User: A tryptophan on a beta strand marks the site this nanobody faces on its target, a DUF4189 domain-containing protein from Hyphomicrobiales.

Target: MGKAMARFGLKRFLFVLGFMVALGSASAQAQGQFGALSLSPEGAWGYSASFATIDIAQDRAVEECRKYGKGCQIVRVFQNVCVAVARNEDSKNVIVNWVSGYNAAERTRRALANCRNDGGTDCRILKEFCTGDAR

Starting nanobody: QVQLVESGGGLVQAGGSLRLSCAASGRTSGILTSGWFRQAPGKEREFVAVVNAKSGSTDYAHSVKGRFTISRDNAKNTVYLQMNSLKPEDTAVYYCAVSRGDSSDSWRVYWGQGTQVTVSS

Modelled complex:
Amino acid sequence: MGKAMARFGLKRFLFVLGFMVALGSASAQAQGQFGALSLSPEGAWGYSASFATIDIAQDRAVEECRKYGKGCQIVRVFQNVCVAVARNEDSKNVIVNWVSGYNAAERTRRALANCRNDGGTDCRILKEFCTGDAR
Amino acid sequence: QVQLVESGGGLVQAGGSLRLSCAASGRTSGILTSGWFRQAPGKEREFVAVVNAKSGSTDYAHSVKGRFTISRDNAKNTVYLQMNSLKPEDTAVYYCAVSRGDSSDSWRVYWGQGTQVTVSS
């Protein structure tokens, strides 16, 4: 029985050089508002961030989850939010909670608390990520 | 807070068919996915099939595709696994699993107790 790890989806925030300041900024903002979270019953997971459409964000999150497990399904789509994802350490009785919004410390604290309140033991943050221009 | 009861297992000869059922009760309004896993003696539990409760999208293990069909009845909160062209290697305890999410941005998996399927030559 193994742990599952997901890879972060591709982000396009790099705009370099002086000429790029005039050209690149608008295109980056227009492209990357959506992300998604995918999970499997055995605890594999994947996520995506900063994709142009919901469909692409979902496909990428499932693709990342499928690298580590079977039965991956989308559990949530995100738009222009920051997210903290918490999970218990028991792969047989998987409990996952996420919190979006708030500042970083608060969403982390809430995600861990929610995981524990749902009965999770040894809850840990799996990943924190933002979609679009959210911070 | 979701209880799952599997039924429909039994002994069948190779080439035969069985239909498994998994009835969910309790807090079923938040079920996101339903699926089947199986565990043969001496092996780890393996994925068989899954269906998304809202979209109806399905996925199957390669070893069962074309022979097994997962389906669901939303009104009864019941998921089925139609197993055709059964082989001795399909012998296992079959477990139902559901995932549930709710308004507090949570996701959790519930498992049934399992039903034995035995396929003889």

How does the nanobody sit?

Expert: Its CDR3 loop pairs backbones with the target strand carrying that tryptophan, W98, while CDR1, CDR2 and framework residues meet neighbouring strands and loops. All structures and binding effects here are computed by a model, not measured. Numbering is sequential along each chain. Each mutant carries swaps in the nanobody and is compared with the baseline, the best design so far.

User: What does R108K do?

Expert: Predicted binding is essentially unchanged, so the baseline stays. Lysine, also long and positive, keeps arginine's contact with target I95 and its hydrogen bond to the target D118 backbone.

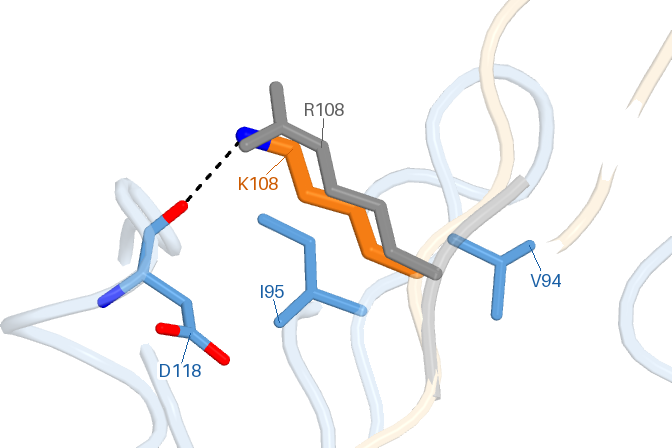
R108K near target I95 and D118, with the old side chain gray, the new one orange and target residues blue. Here and below, any dashes link polar atoms that lie close in one sampled model; the description keeps to bonds found in a majority of the models.

User: And D105L+W107K?

Expert: This mutant is predicted to bind far worse, with no reliable placement. In the baseline, D105 forms a salt bridge with target R76, and W107 fills a largely hydrophobic patch including target L39, P41, V75, V96 and W98. Removing that bridge and putting a charge into the patch could both hurt.

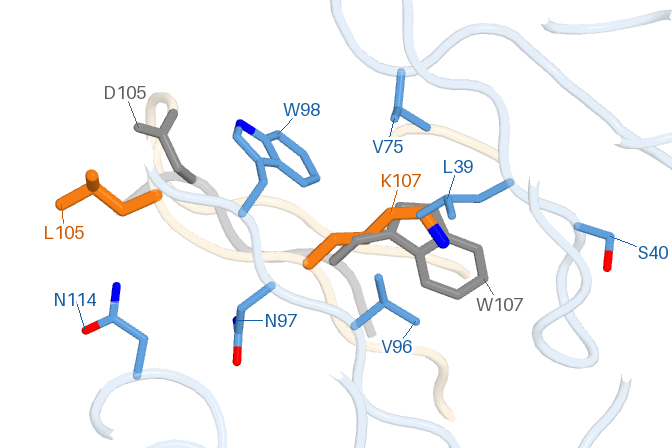
D105L+W107K near target L39, V75 and W98.

User: D105L+S106D?

Expert: The pair is predicted to destabilize the complex greatly, leaving the pose uncertain. Leucine cannot pair with target R76, and aspartate replaces a serine that grazes target D118, possibly bringing like charges together.

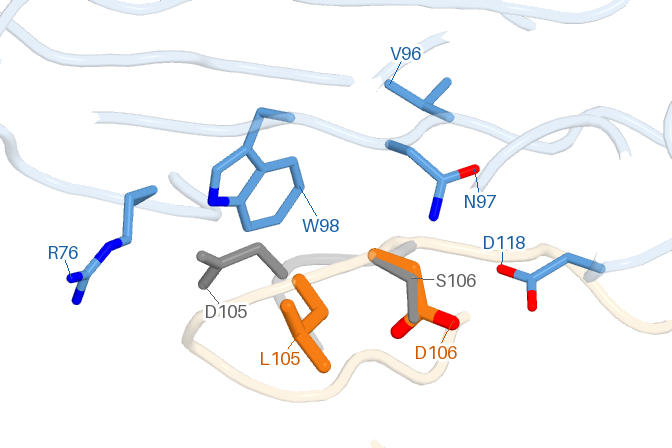
D105L+S106D near target R76 and D118.

User: What about D59F+S106V?

Expert: It is predicted to bind much worse. V106 gains contact with target N97 and D118, but CDR2's F59, like the aspartate, only brushes target R66, and the nanobody's N52 loses its hydrogen bond to target Q73. Neither swap can be singled out.

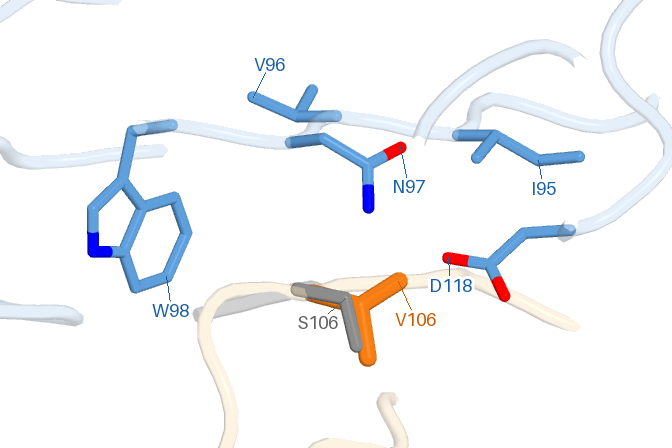
S106V near target N97 and D118.

User: T33L+S106Y?

Expert: These swaps are predicted to destabilize the complex. CDR1's L33 meets target Q73 as threonine does, and Y106 rests against target D118, but framework W111 loses its hydrogen bond to the target K92 backbone.

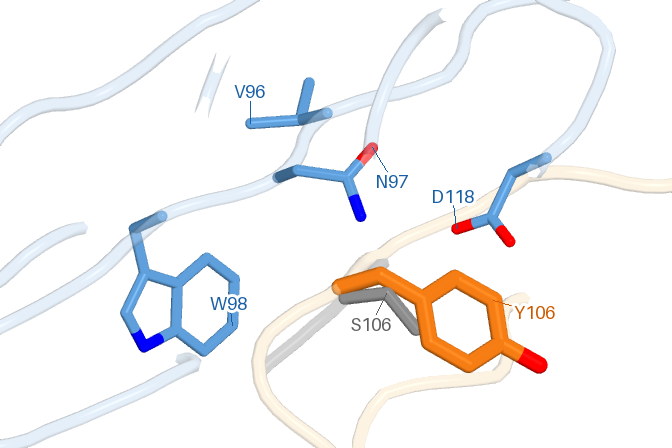
S106Y near target N97 and D118.

User: How does D59E+R108F fare?

Expert: It is predicted to bind far worse, and no dependable pose emerges. The aspartate hardly engages the target, so suspicion falls on phenylalanine, whose ring cannot donate a hydrogen bond to target D118 as arginine and lysine can.

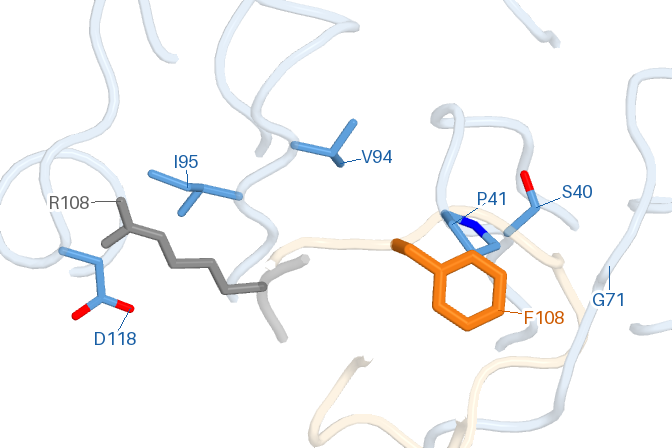
R108F, laid onto the earlier design's pose, near target I95 and D118.

User: D105N+V109R?

Expert: This pair is predicted to stabilize the complex and becomes the baseline. N105 trades the salt bridge for hydrogen bonds to target R76 and W98. R109 keeps valine's backbone pairing with target V94 and contact with target P41, adding hydrogen bonds to the backbone of target P41 and K92. The nanobody's D59 also gains a salt bridge with target K70. The swaps share the credit.

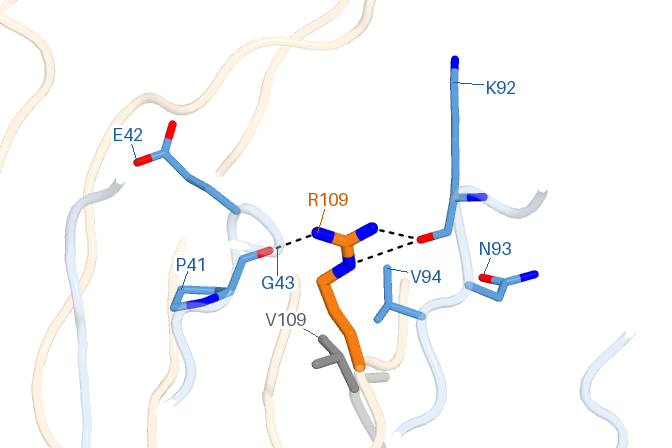
V109R near target P41, K92 and V94.

User: What happens with N52I?

Expert: The mutant is predicted to bind better and is carried forward. In CDR2, asparagine's hydrogen bond to target Q73 gives way to isoleucine lying against target G71 and Q73. Covering that surface seems worth more than the polar link.

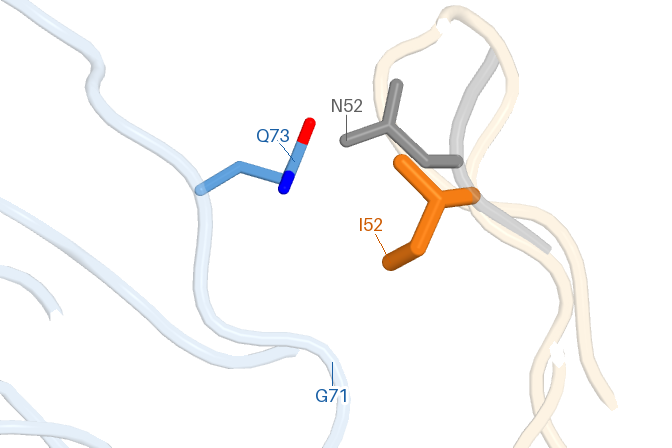
N52I near target G71 and Q73.

User: S106W+R109W?

Expert: It is predicted to destabilize the complex severely, with no trustworthy pose. Tryptophan cannot reproduce R109's hydrogen bonds to the backbone of target P41, S91 and K92, and a large ring may not fit where S106 skims the target.

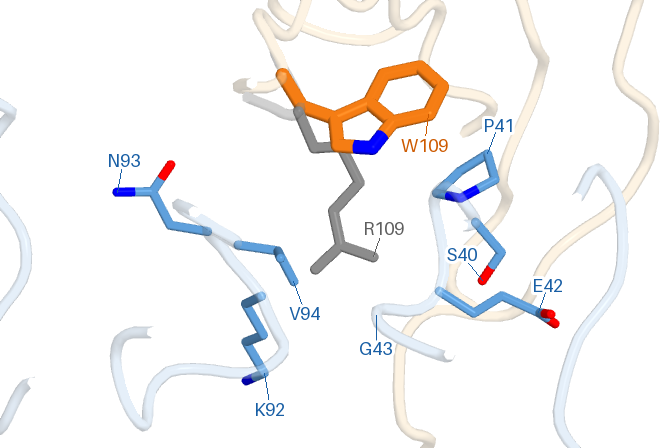
R109W near target P41, K92 and V94.

User: And D59N+S106G?

Expert: This one is predicted to bind much worse, and its placement is unresolved. Asparagine lacks the charge for D59's salt bridge with target K70, and glycine may loosen CDR3 along the target strand.

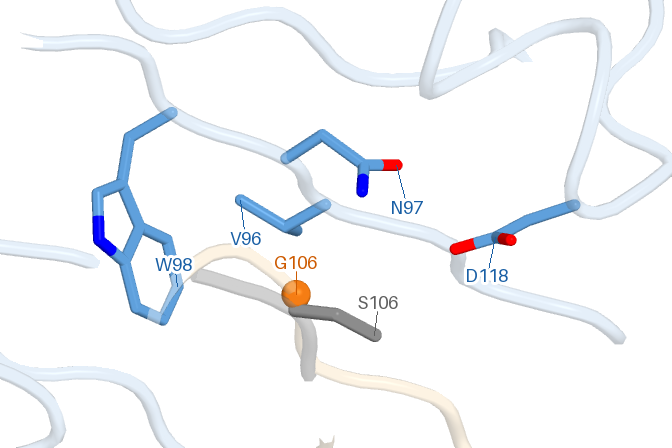
S106G near target V96, N97 and W98.

User: T33S+W107I?

Expert: Together they are predicted to destabilize the complex greatly. I107 keeps the backbone pairing with target V96, but of tryptophan's broad patch it covers only target V75 and W98. S33 gives up threonine's contacts with target P41 and G71.

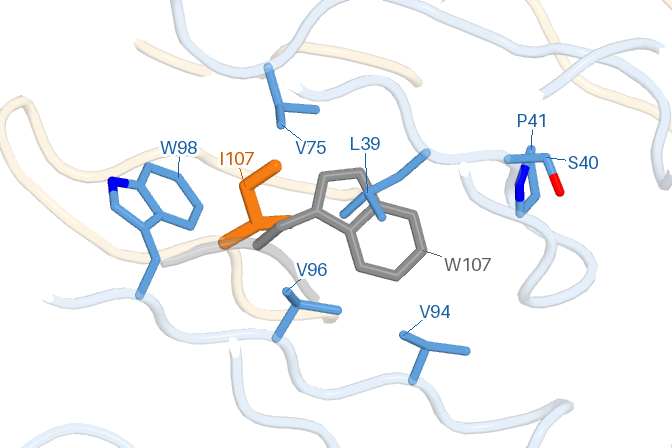
W107I near target L39, P41, V75 and W98.

User: What about W107V alone?

Expert: It is predicted to bind worse. Valine retains the backbone pairing and reaches target L39, V75 and W98, but loses target S40, P41 and V94. This lone swap suggests that the patch needs size as well as hydrophobicity.

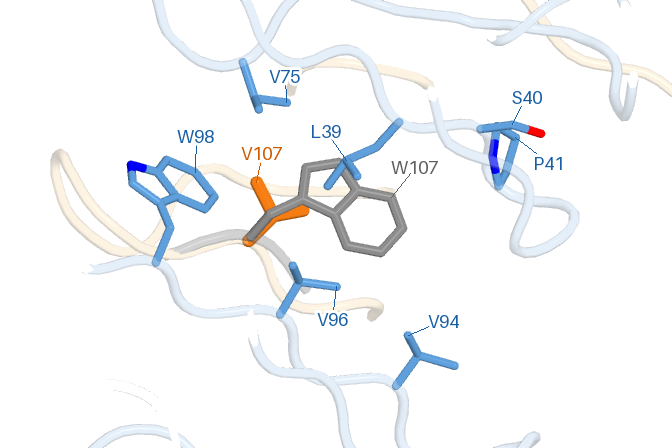
W107V near target L39, P41, V75 and V94.

User: S103R+R109D?

Expert: The mutant is predicted to bind far worse. R103, like serine, merely grazes target R76. D109 keeps only the backbone pairing with target V94, probably because a short acid cannot donate arginine's hydrogen bonds. The salt bridge from D59 to target K70 also disappears.

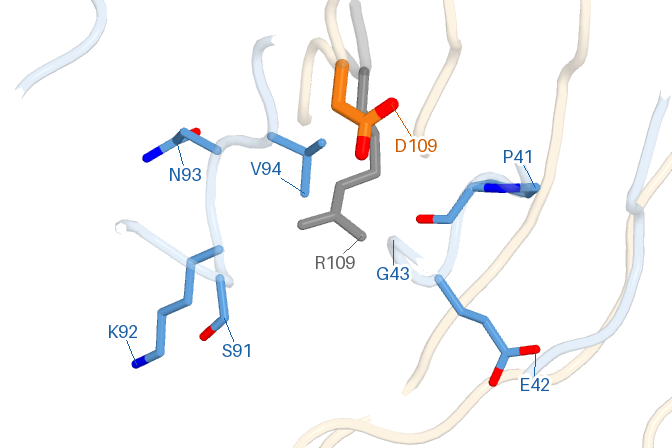
R109D near target P41, E42 and V94.

User: What does S99L do?

Expert: It is predicted to destabilize the complex sharply. Serine has no lasting target contact, and leucine reaches target L39, but W107 loses target S40, T33 loses target P41, and N105 loses its hydrogen bond to target R76. The bulk may displace its neighbours.

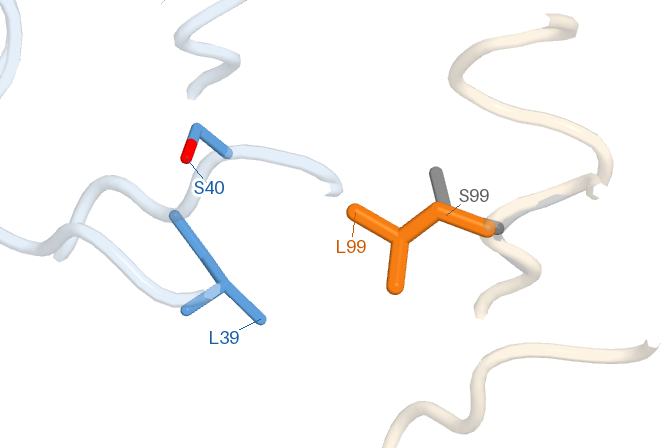
S99L near target L39 and S40.

User: L32P+R109Y?

Expert: This pair is predicted to bind much worse. Y109 spreads over target L39, S40, P41 and V94 but lacks arginine's side-chain hydrogen bonds. Proline nearly loses leucine's contact with target Q73 and may distort CDR1.

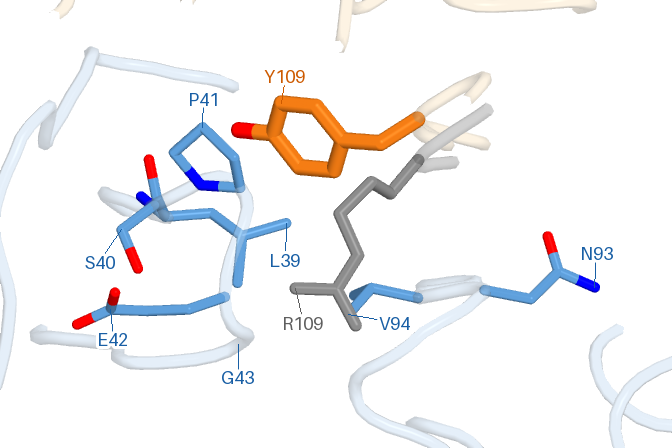
R109Y near target L39, P41 and V94.

User: And G101L+S104E?

Expert: These swaps are predicted to stabilize the complex, making a new baseline. Neither original residue touches the target consistently. Now L101 meets hydrophobic target V75, and E104 makes backbone hydrogen bonds with target R76 and W98, while N105 keeps its backbone pairing but drops its other hydrogen bonds. Either swap could supply the gain.

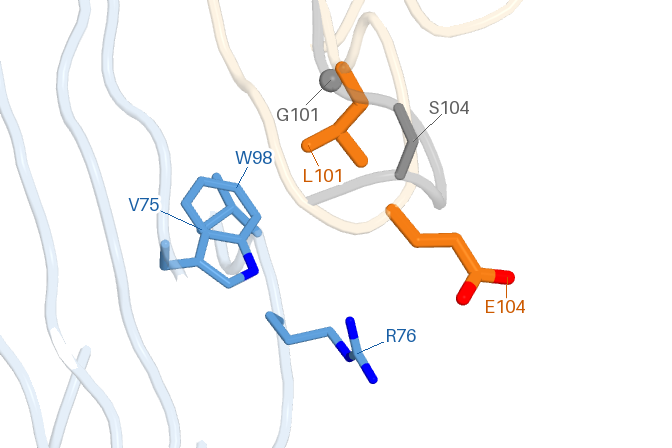
G101L+S104E near target V75, R76 and W98.

User: S106R+R109S?

Expert: It is predicted to bind worse. R106 gains a salt bridge with target D118, but S109, though it hydrogen bonds to the backbone of target K92 and V94, gives up arginine's hold on target P41. Framework R45 also approaches target K92, bringing positive charges together.

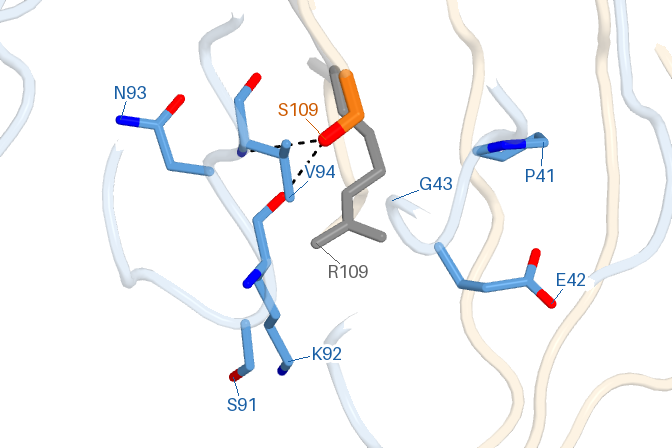
R109S near target P41, K92 and V94.

User: E104I+R108A?

Expert: The pair is predicted to destabilize the complex heavily, and no pose can be trusted. Alanine is presumably too short for R108's contacts with target I95 and D118. Branched isoleucine might disturb the backbone that E104 presents to target R76 and W98.

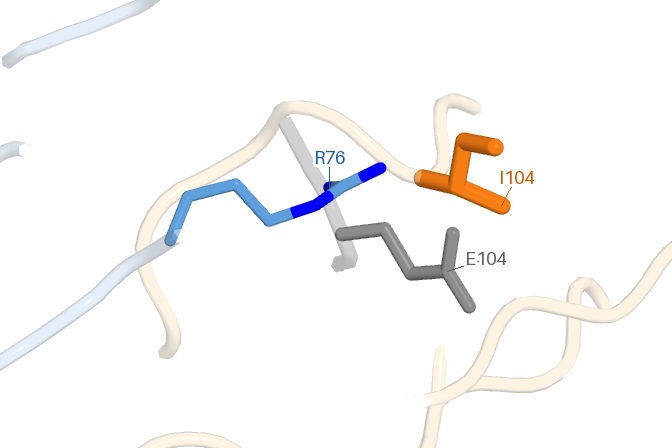
E104I near target R76.

User: Which design comes out best, and what does this target want?

Expert: The best carries N52I+G101L+S104E+D105N+V109R. It is predicted to bind far better than the start, with a confidently modelled interface.

Final nanobody: QVQLVESGGGLVQAGGSLRLSCAASGRTSGILTSGWFRQAPGKEREFVAVVIAKSGSTDYAHSVKGRFTISRDNAKNTVYLQMNSLKPEDTAVYYCAVSRLDSENSWRRYWGQGTQVTVSS

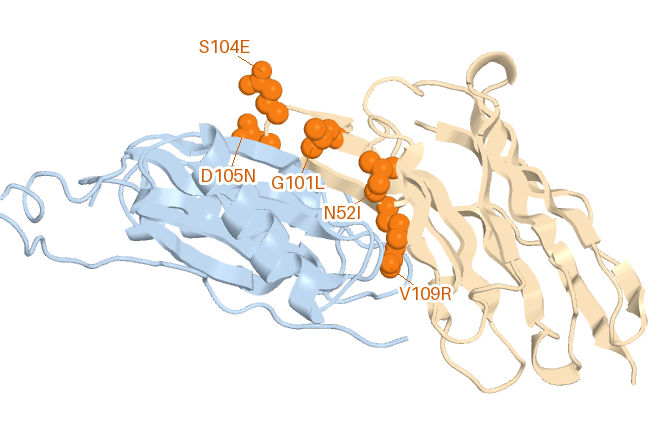
The final complex, with the target pale blue, the nanobody pale orange and side chains that differ from the start as orange spheres.

The predictions favor a CDR3 whose positions 105, 107 and 109 pair backbones with target W98, V96 and V94. They favor a large aromatic at 107 for the hydrophobic patch, arginine or lysine at 108 beside target I95 and D118, and isoleucine at 52 over target G71 and Q73. Supported only in pairs are N105 with R109, which reaches the target's loop backbone, and L101 with E104, beside target V75 and R76. D59 facing target K70 also looks worth keeping.

They disfavor shrinking W107 or enlarging S99 to leucine. Replacing S106 or R109 also fares poorly every time, though always alongside another swap, so keeping both is the cautious choice.